The nanobody covers a helix, a short loop and the edge of a strand on a glycosyltransferase family 2 protein from Streptococcus pneumoniae. All structures and binding effects below come from modelling, and experiments might disagree with them.

Target: MIEVSIIIPIYNAEKTIKNCVDSALKQNLESLEVILVNDGSNDSTAEILNQYDRNSRVKIFHQLNKGVSTARNKGLSHASGEYVFFSKFR

Starting nanobody: EVQLVESGGGLVQPGGSLRLSCTASGMISNIKSMGWYRQAPGNQRELAATISSGGTPTYADSVKGRFTISRDKNTVYLQMNSLKPEDTAVYYCHLLVNVGVFLLRAYWGQGTQVTVSS

Numbering is sequential along each chain, not by an antibody scheme. At the start, CDR3 runs alongside the target strand, with binder residues F102, L104 and A106 making backbone hydrogen bonds to target F86, V84 and E82, respectively. Binder R105 forms a salt bridge with E82, V99 and L103 lean on target Y83, and L96 and Y37 meet the target helix at L76 and S77.

## Trial 1

L96W/V101M/L104M is predicted to be neutral, so the starting design remains the running best. Binder W96 adds contacts with target A79 and V84, and M104 reaches L76, but binder Y37 leaves S77. M101 finds no steady partner. The gains and losses may simply cancel.

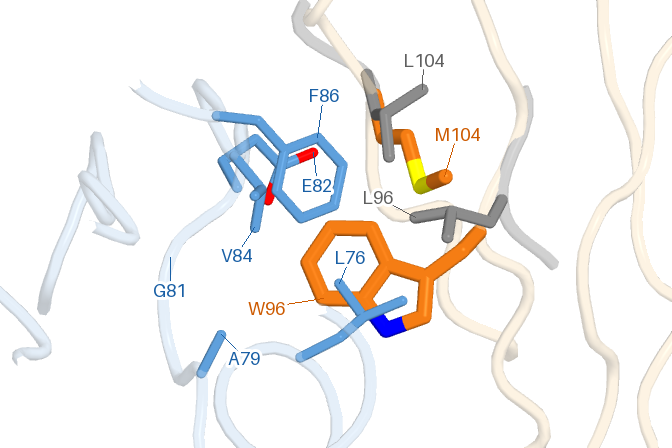
L104M and L96W near target L76, V84 and F86, with old side chains gray, new ones orange and target residues blue. In every panel, a dashed line is a polar contact in that particular model; the text counts only contacts that most of the models share.

## Trial 2

With L96E/F102Y/L104H, predicted affinity falls sharply, and no reliable binding mode emerges. A likely problem is that charged glutamate and polar histidine replace the leucines facing hydrophobic target L76 and F86, though the three mutations cannot be separated.

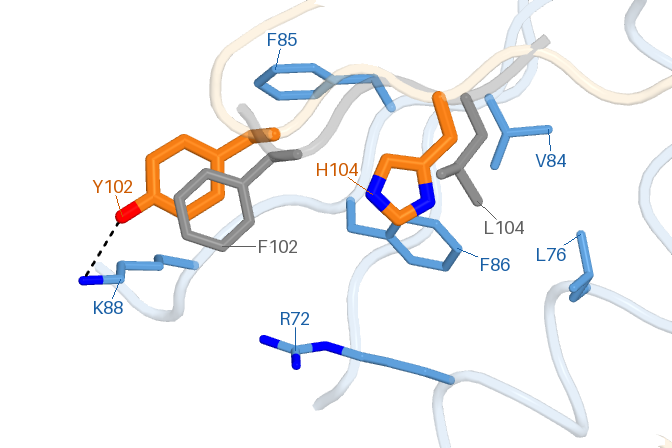
F102Y and L104H beside target V84, F85, F86 and K88.

## Trial 3

V99I/V101I/R105N is predicted to bind far worse, again without a dependable pose. The isoleucines are conservative, whereas asparagine lacks the charge and reach that binder R105 uses at target E82 and Y83. That makes R105N a suspect, but no more.

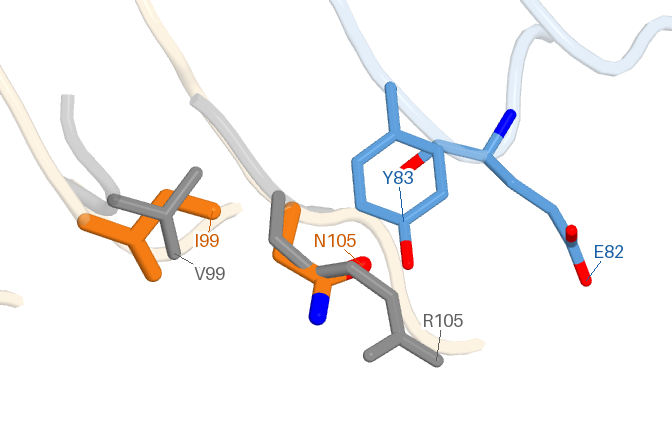
R105N and V99I beside target E82 and Y83.

## Trial 4

L96W alone is predicted to be beneficial and becomes the running best. The larger ring keeps target L76 and extends to V84, plausibly burying more hydrophobic surface. This comes despite the loss of binder Y37's contact with S77 and R105's salt bridge. In hindsight, the two methionines in trial 1 seem to offset the benefit.

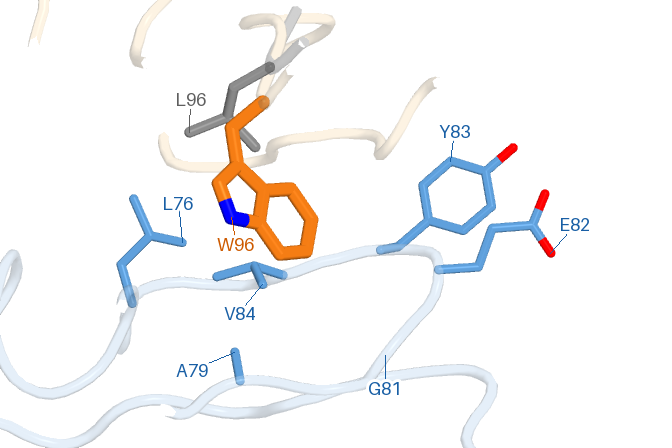
L96W among target L76, A79 and V84.

## Trial 5

A106S leaves predicted affinity about the same and is not kept. Serine holds target E82 just as alanine does, including the backbone hydrogen bond. Binder R105 regains its salt bridge and hydrogen-bonds to Y83, to no clear advantage.

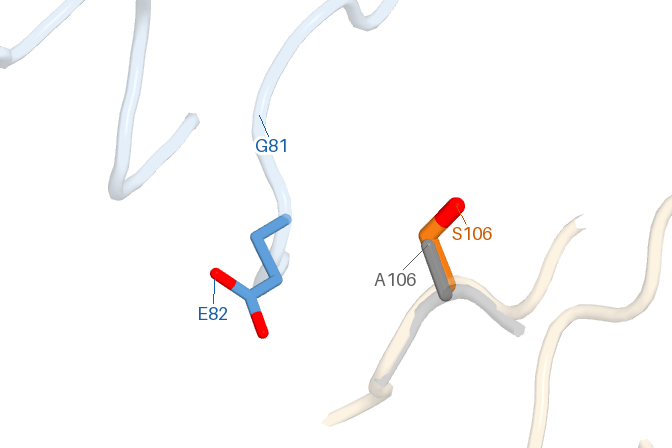
A106S next to target G81 and E82.

## Trial 6

L104Y/A106S is a much poorer predicted binder. Since A106S is neutral alone, suspicion falls on the tyrosine. It retains the backbone bond to target V84 and the contact with F86, but loses leucine's packing against L76 and V84. With binder W96 occupying that same patch, two large rings may fit badly together.

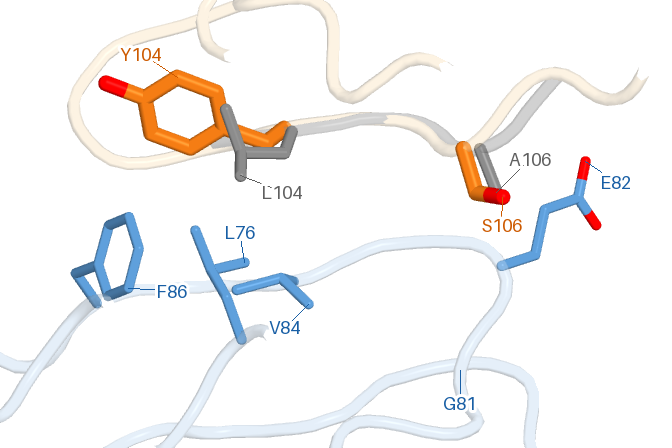
L104Y and A106S with target L76, E82, V84 and F86.

## Trial 7

For F102P/L104F, predicted affinity falls steeply and the binder's placement becomes uncertain. Proline has no backbone NH and restricts the chain, so it could disrupt pairing with target F86. F104 also puts another ring near binder W96.

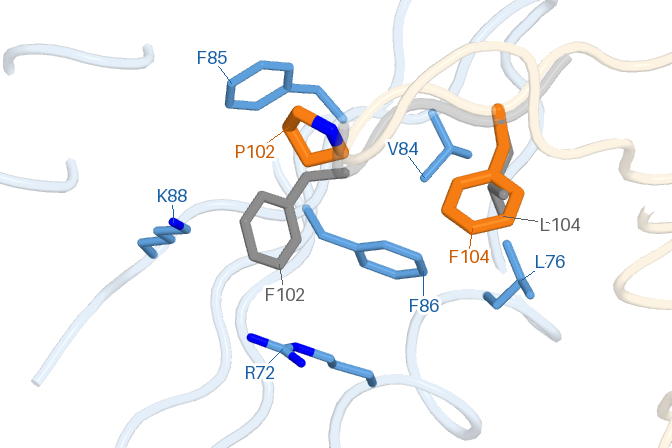
F102P and L104F facing target L76, V84, F85 and F86.

## Trial 8

W96L/F102L/A106S is predicted to bind better, and all three mutations carry forward. Binder L96 gives up target V84, while L102 touches F85, F86 and K88 and preserves the backbone bond. The pose shifts, bringing framework Y37 and R45 to target S77 and Q44 to H78. This broader grip on the helix may outweigh the loss of binder L103's contact with Y83 and L104's with L76.

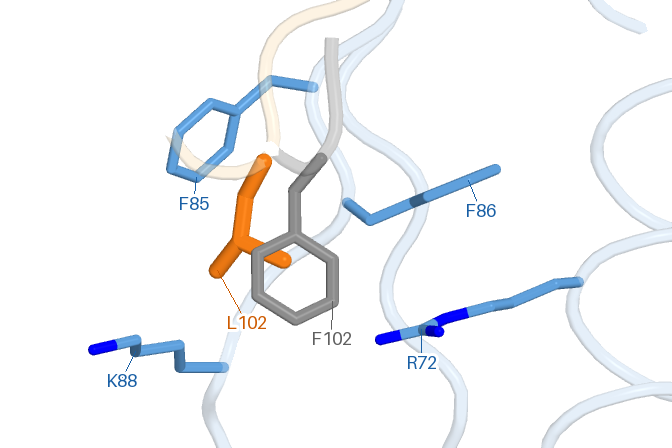
F102L beside target F85, F86 and K88.

## Trial 9

T58S, in CDR2, makes no real difference to predicted affinity and is dropped. Threonine only grazes target N73 and serine has no lasting contact, so this position appears peripheral.

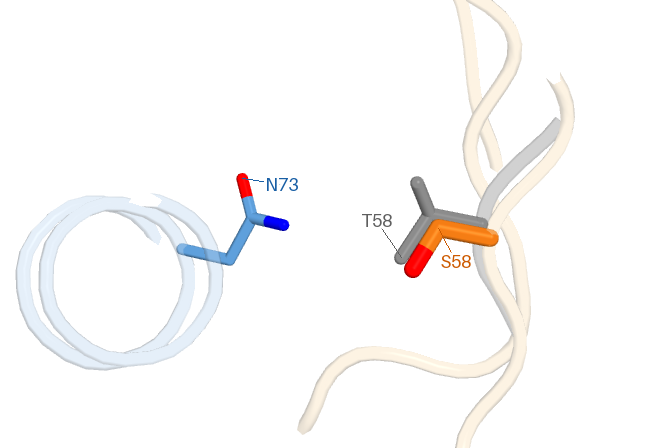
T58S near target N73.

## Trial 10

With V97L/L104Y, predicted affinity rises, giving a new running best. Binder position 97 has no steady target contact before or after, and Y104 engages V84 and F86 as leucine does. The gains lie nearby, where binder L96 reaches F86 and L103 recovers Y83. Unlike in trial 6, the tyrosine has leucine at 96 for a neighbour, which may leave it room, although V97L could also help indirectly.

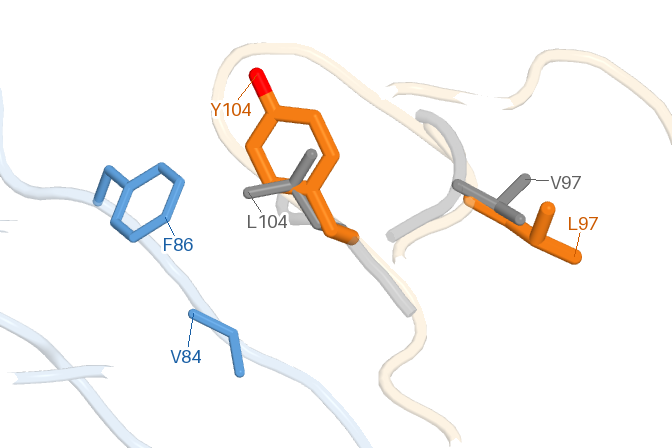
L104Y and V97L with target V84 and F86.

## Trial 11

L103Q/Y104F is predicted to be deleterious. F104 reproduces the tyrosine's contacts, but Q103 keeps only target F85 and lets go of Y83. Binder V99 also loses Y83, and L102 loses F85. A polar amide probably suits this aromatic surface less well than leucine, though the missing hydroxyl at 104 may matter too.

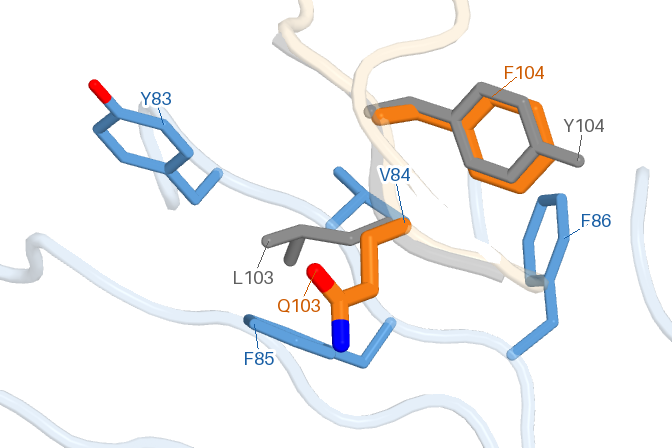
L103Q and Y104F along the target strand from Y83 to F86.

## Trial 12

T50Y/Y104P/R105T is predicted to bind much worse, with no trustworthy pose. Proline at 104 likely breaks the backbone pairing with target V84, and threonine cannot form a salt bridge with E82. The role of T50Y, at a position that only brushes target N73, is unclear.

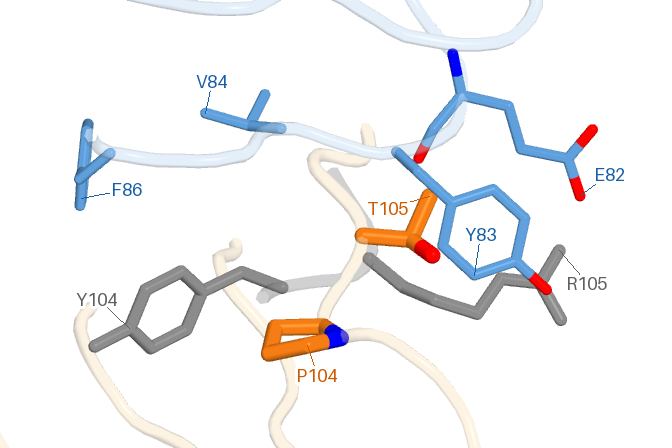
Y104P and R105T overlaid on the earlier design's pose, beside target E82, Y83, V84 and F86.

## Trial 13

L102Y/L103N/S106T brings a large fall in predicted affinity. Binder Y102 loses target F85, and the short, polar N103 only skims Y83 and F85. T106 gains a contact with V84 and hydrogen bonds to the backbone of G81 and E82, apparently too little to make up for the uncovered aromatic rings.

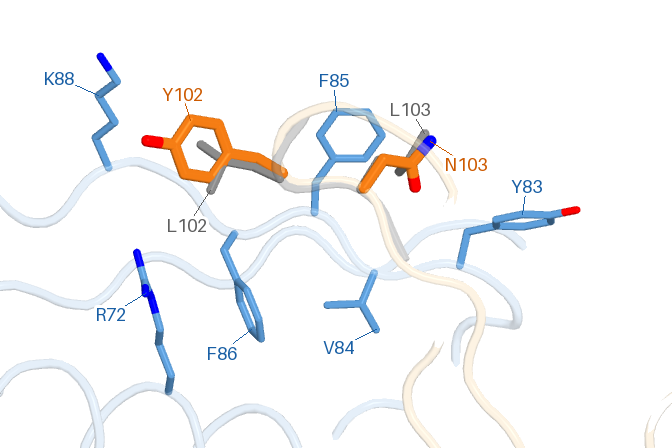
L102Y and L103N with target Y83, F85, F86 and K88.

## Trial 14

L102F/L103Y/Y104L is a far poorer predicted binder. F102 loses target K88 and the backbone bond to F86, Y103 loses Y83, and L104 adds packing against V84. F102 and L104 both support strand pairing in the starting design, so the bulky Y103 may be what disturbs it here.

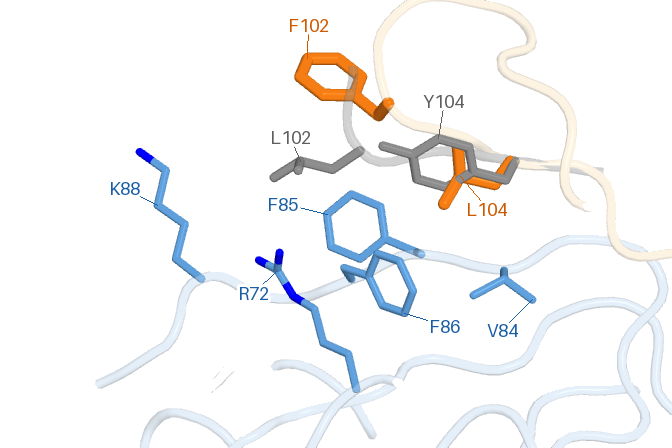
L102F and Y104L near target V84, F85, F86 and K88.

## Trial 15

Predicted affinity falls with L102G/Y104L/S106A. Binder L104 and A106 keep their backbone bonds, but G102 loses its bond to target F86 and hardly meets the strand, while L96 also loses F86. With no side chain and a flexible backbone, glycine may let this end of the pairing fray.

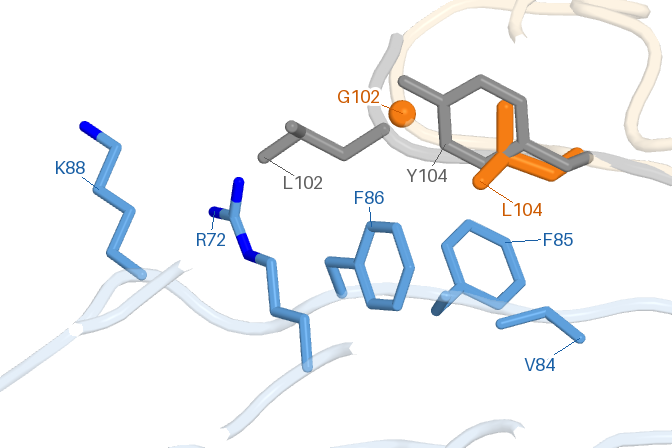
L102G and Y104L near target V84, F85, F86 and K88.

## Trial 16

L102V/S106W is predicted to be strongly deleterious, and no convincing complex forms. Valine shortens the side chain facing target F85 and K88, while tryptophan may be too large for the space beside E82. Either could be responsible.

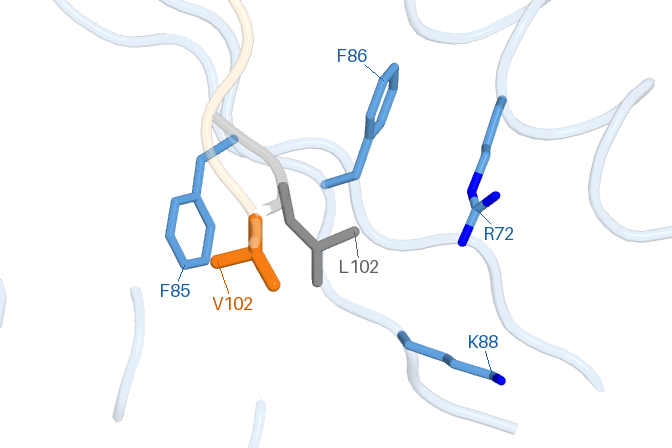
L102V beside target F85, F86 and K88.

## Trial 17

V99Y/L102N/S106N is predicted to bind better and takes over as the running best. Binder Y99 stays against target Y83, and N102 loses K88 but keeps F85 and the backbone bond to F86. N106 retains the E82 bond, touches V84 and hydrogen-bonds to the backbone of A79 and G81, while framework W108 gains S77 and A79. Anchoring this target loop plausibly outweighs L103's lost contact with Y83 and R105's lost packing with E82, though no mutation is isolated.

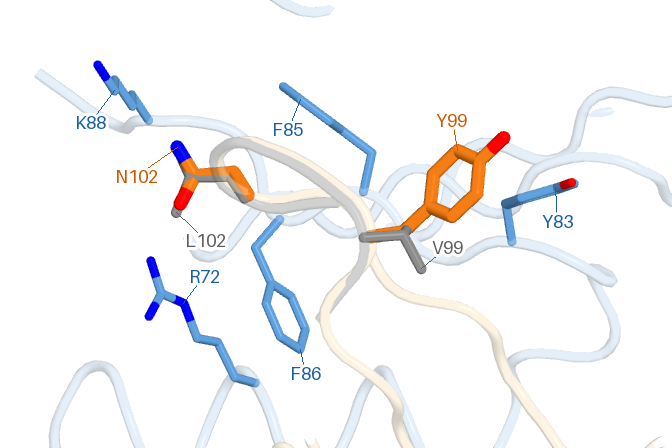
V99Y and L102N with target Y83, F85, F86 and K88.

## Trial 18

N106R makes predicted affinity fall sharply. Arginine still bonds to target A79 and E82 but loses G81, and it forms no salt bridge with E82. Binder R45 and W108 lose contacts with S77, and H94 leaves L76. The long side chain seems to ease the binder off the helix, where the compact amide fits.

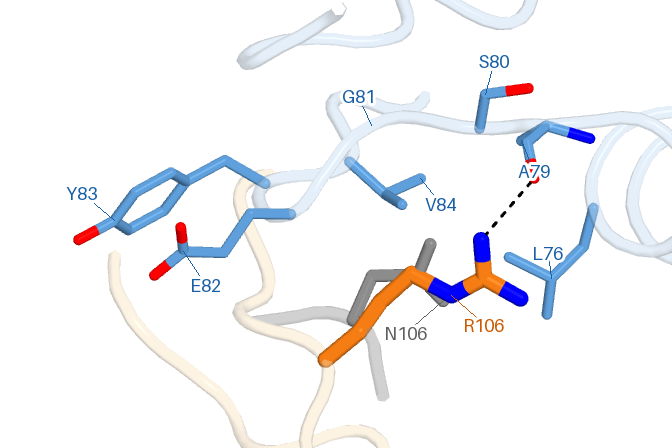
N106R among target A79, G81, E82 and V84.

## Trial 19

L96V/Y99E/R105F is predicted to bind far worse, and its pose is unreliable. Valine may fall short of target L76 and F86, glutamate puts a charge against Y83, and phenylalanine removes the salt bridge to E82. Their separate costs are unknown.

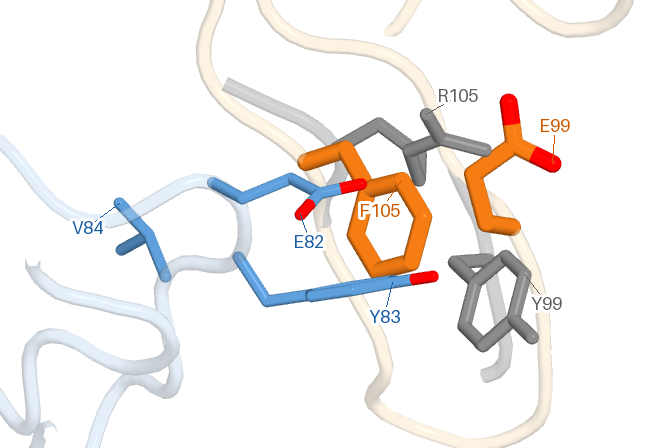
Y99E and R105F overlaid on the earlier design's pose, beside target E82, Y83 and V84.

## What the target wants

The best design overall comes from trial 17. It carries V97L/V99Y/F102N/L104Y/A106N relative to the start and is a far better predicted binder, with a confidently modelled interface.

Final nanobody: EVQLVESGGGLVQPGGSLRLSCTASGMISNIKSMGWYRQAPGNQRELAATISSGGTPTYADSVKGRFTISRDKNTVYLQMNSLKPEDTAVYYCHLLLNYGVNLYRNYWGQGTQVTVSS

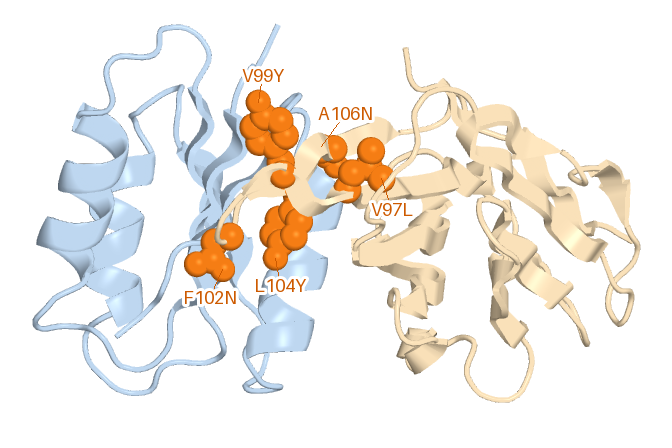
The final complex, with the target pale blue, the binder pale orange and side chains that differ from the start as orange spheres.

The predictions favor a CDR3 whose backbone pairs with target F86, V84 and E82 through binder positions 102, 104 and 106. Position 102 accepts phenylalanine, leucine or asparagine in designs that keep this pairing. At 106 they favor a compact polar side chain, with asparagine reaching the backbone of target A79 and G81.

The hydrophobic surface is best served by binder L96 against target L76 and F86, Y104 against F86, L103 against F85, and tyrosine or valine at 99 against Y83. Binder R105 is worth keeping beside E82 and Y83, although its salt bridge comes and goes and it is never replaced on its own. Framework Y37, Q44, R45 and W108 complete the grip around target S77 to A79.

The clearest thing to avoid is arginine at 106. Evidence from combined mutations also argues against proline or glycine in the pairing strand, acidic residues at 96 or 99, polar or bulky replacements for L103, tryptophan at 106, and large rings at both 96 and 104.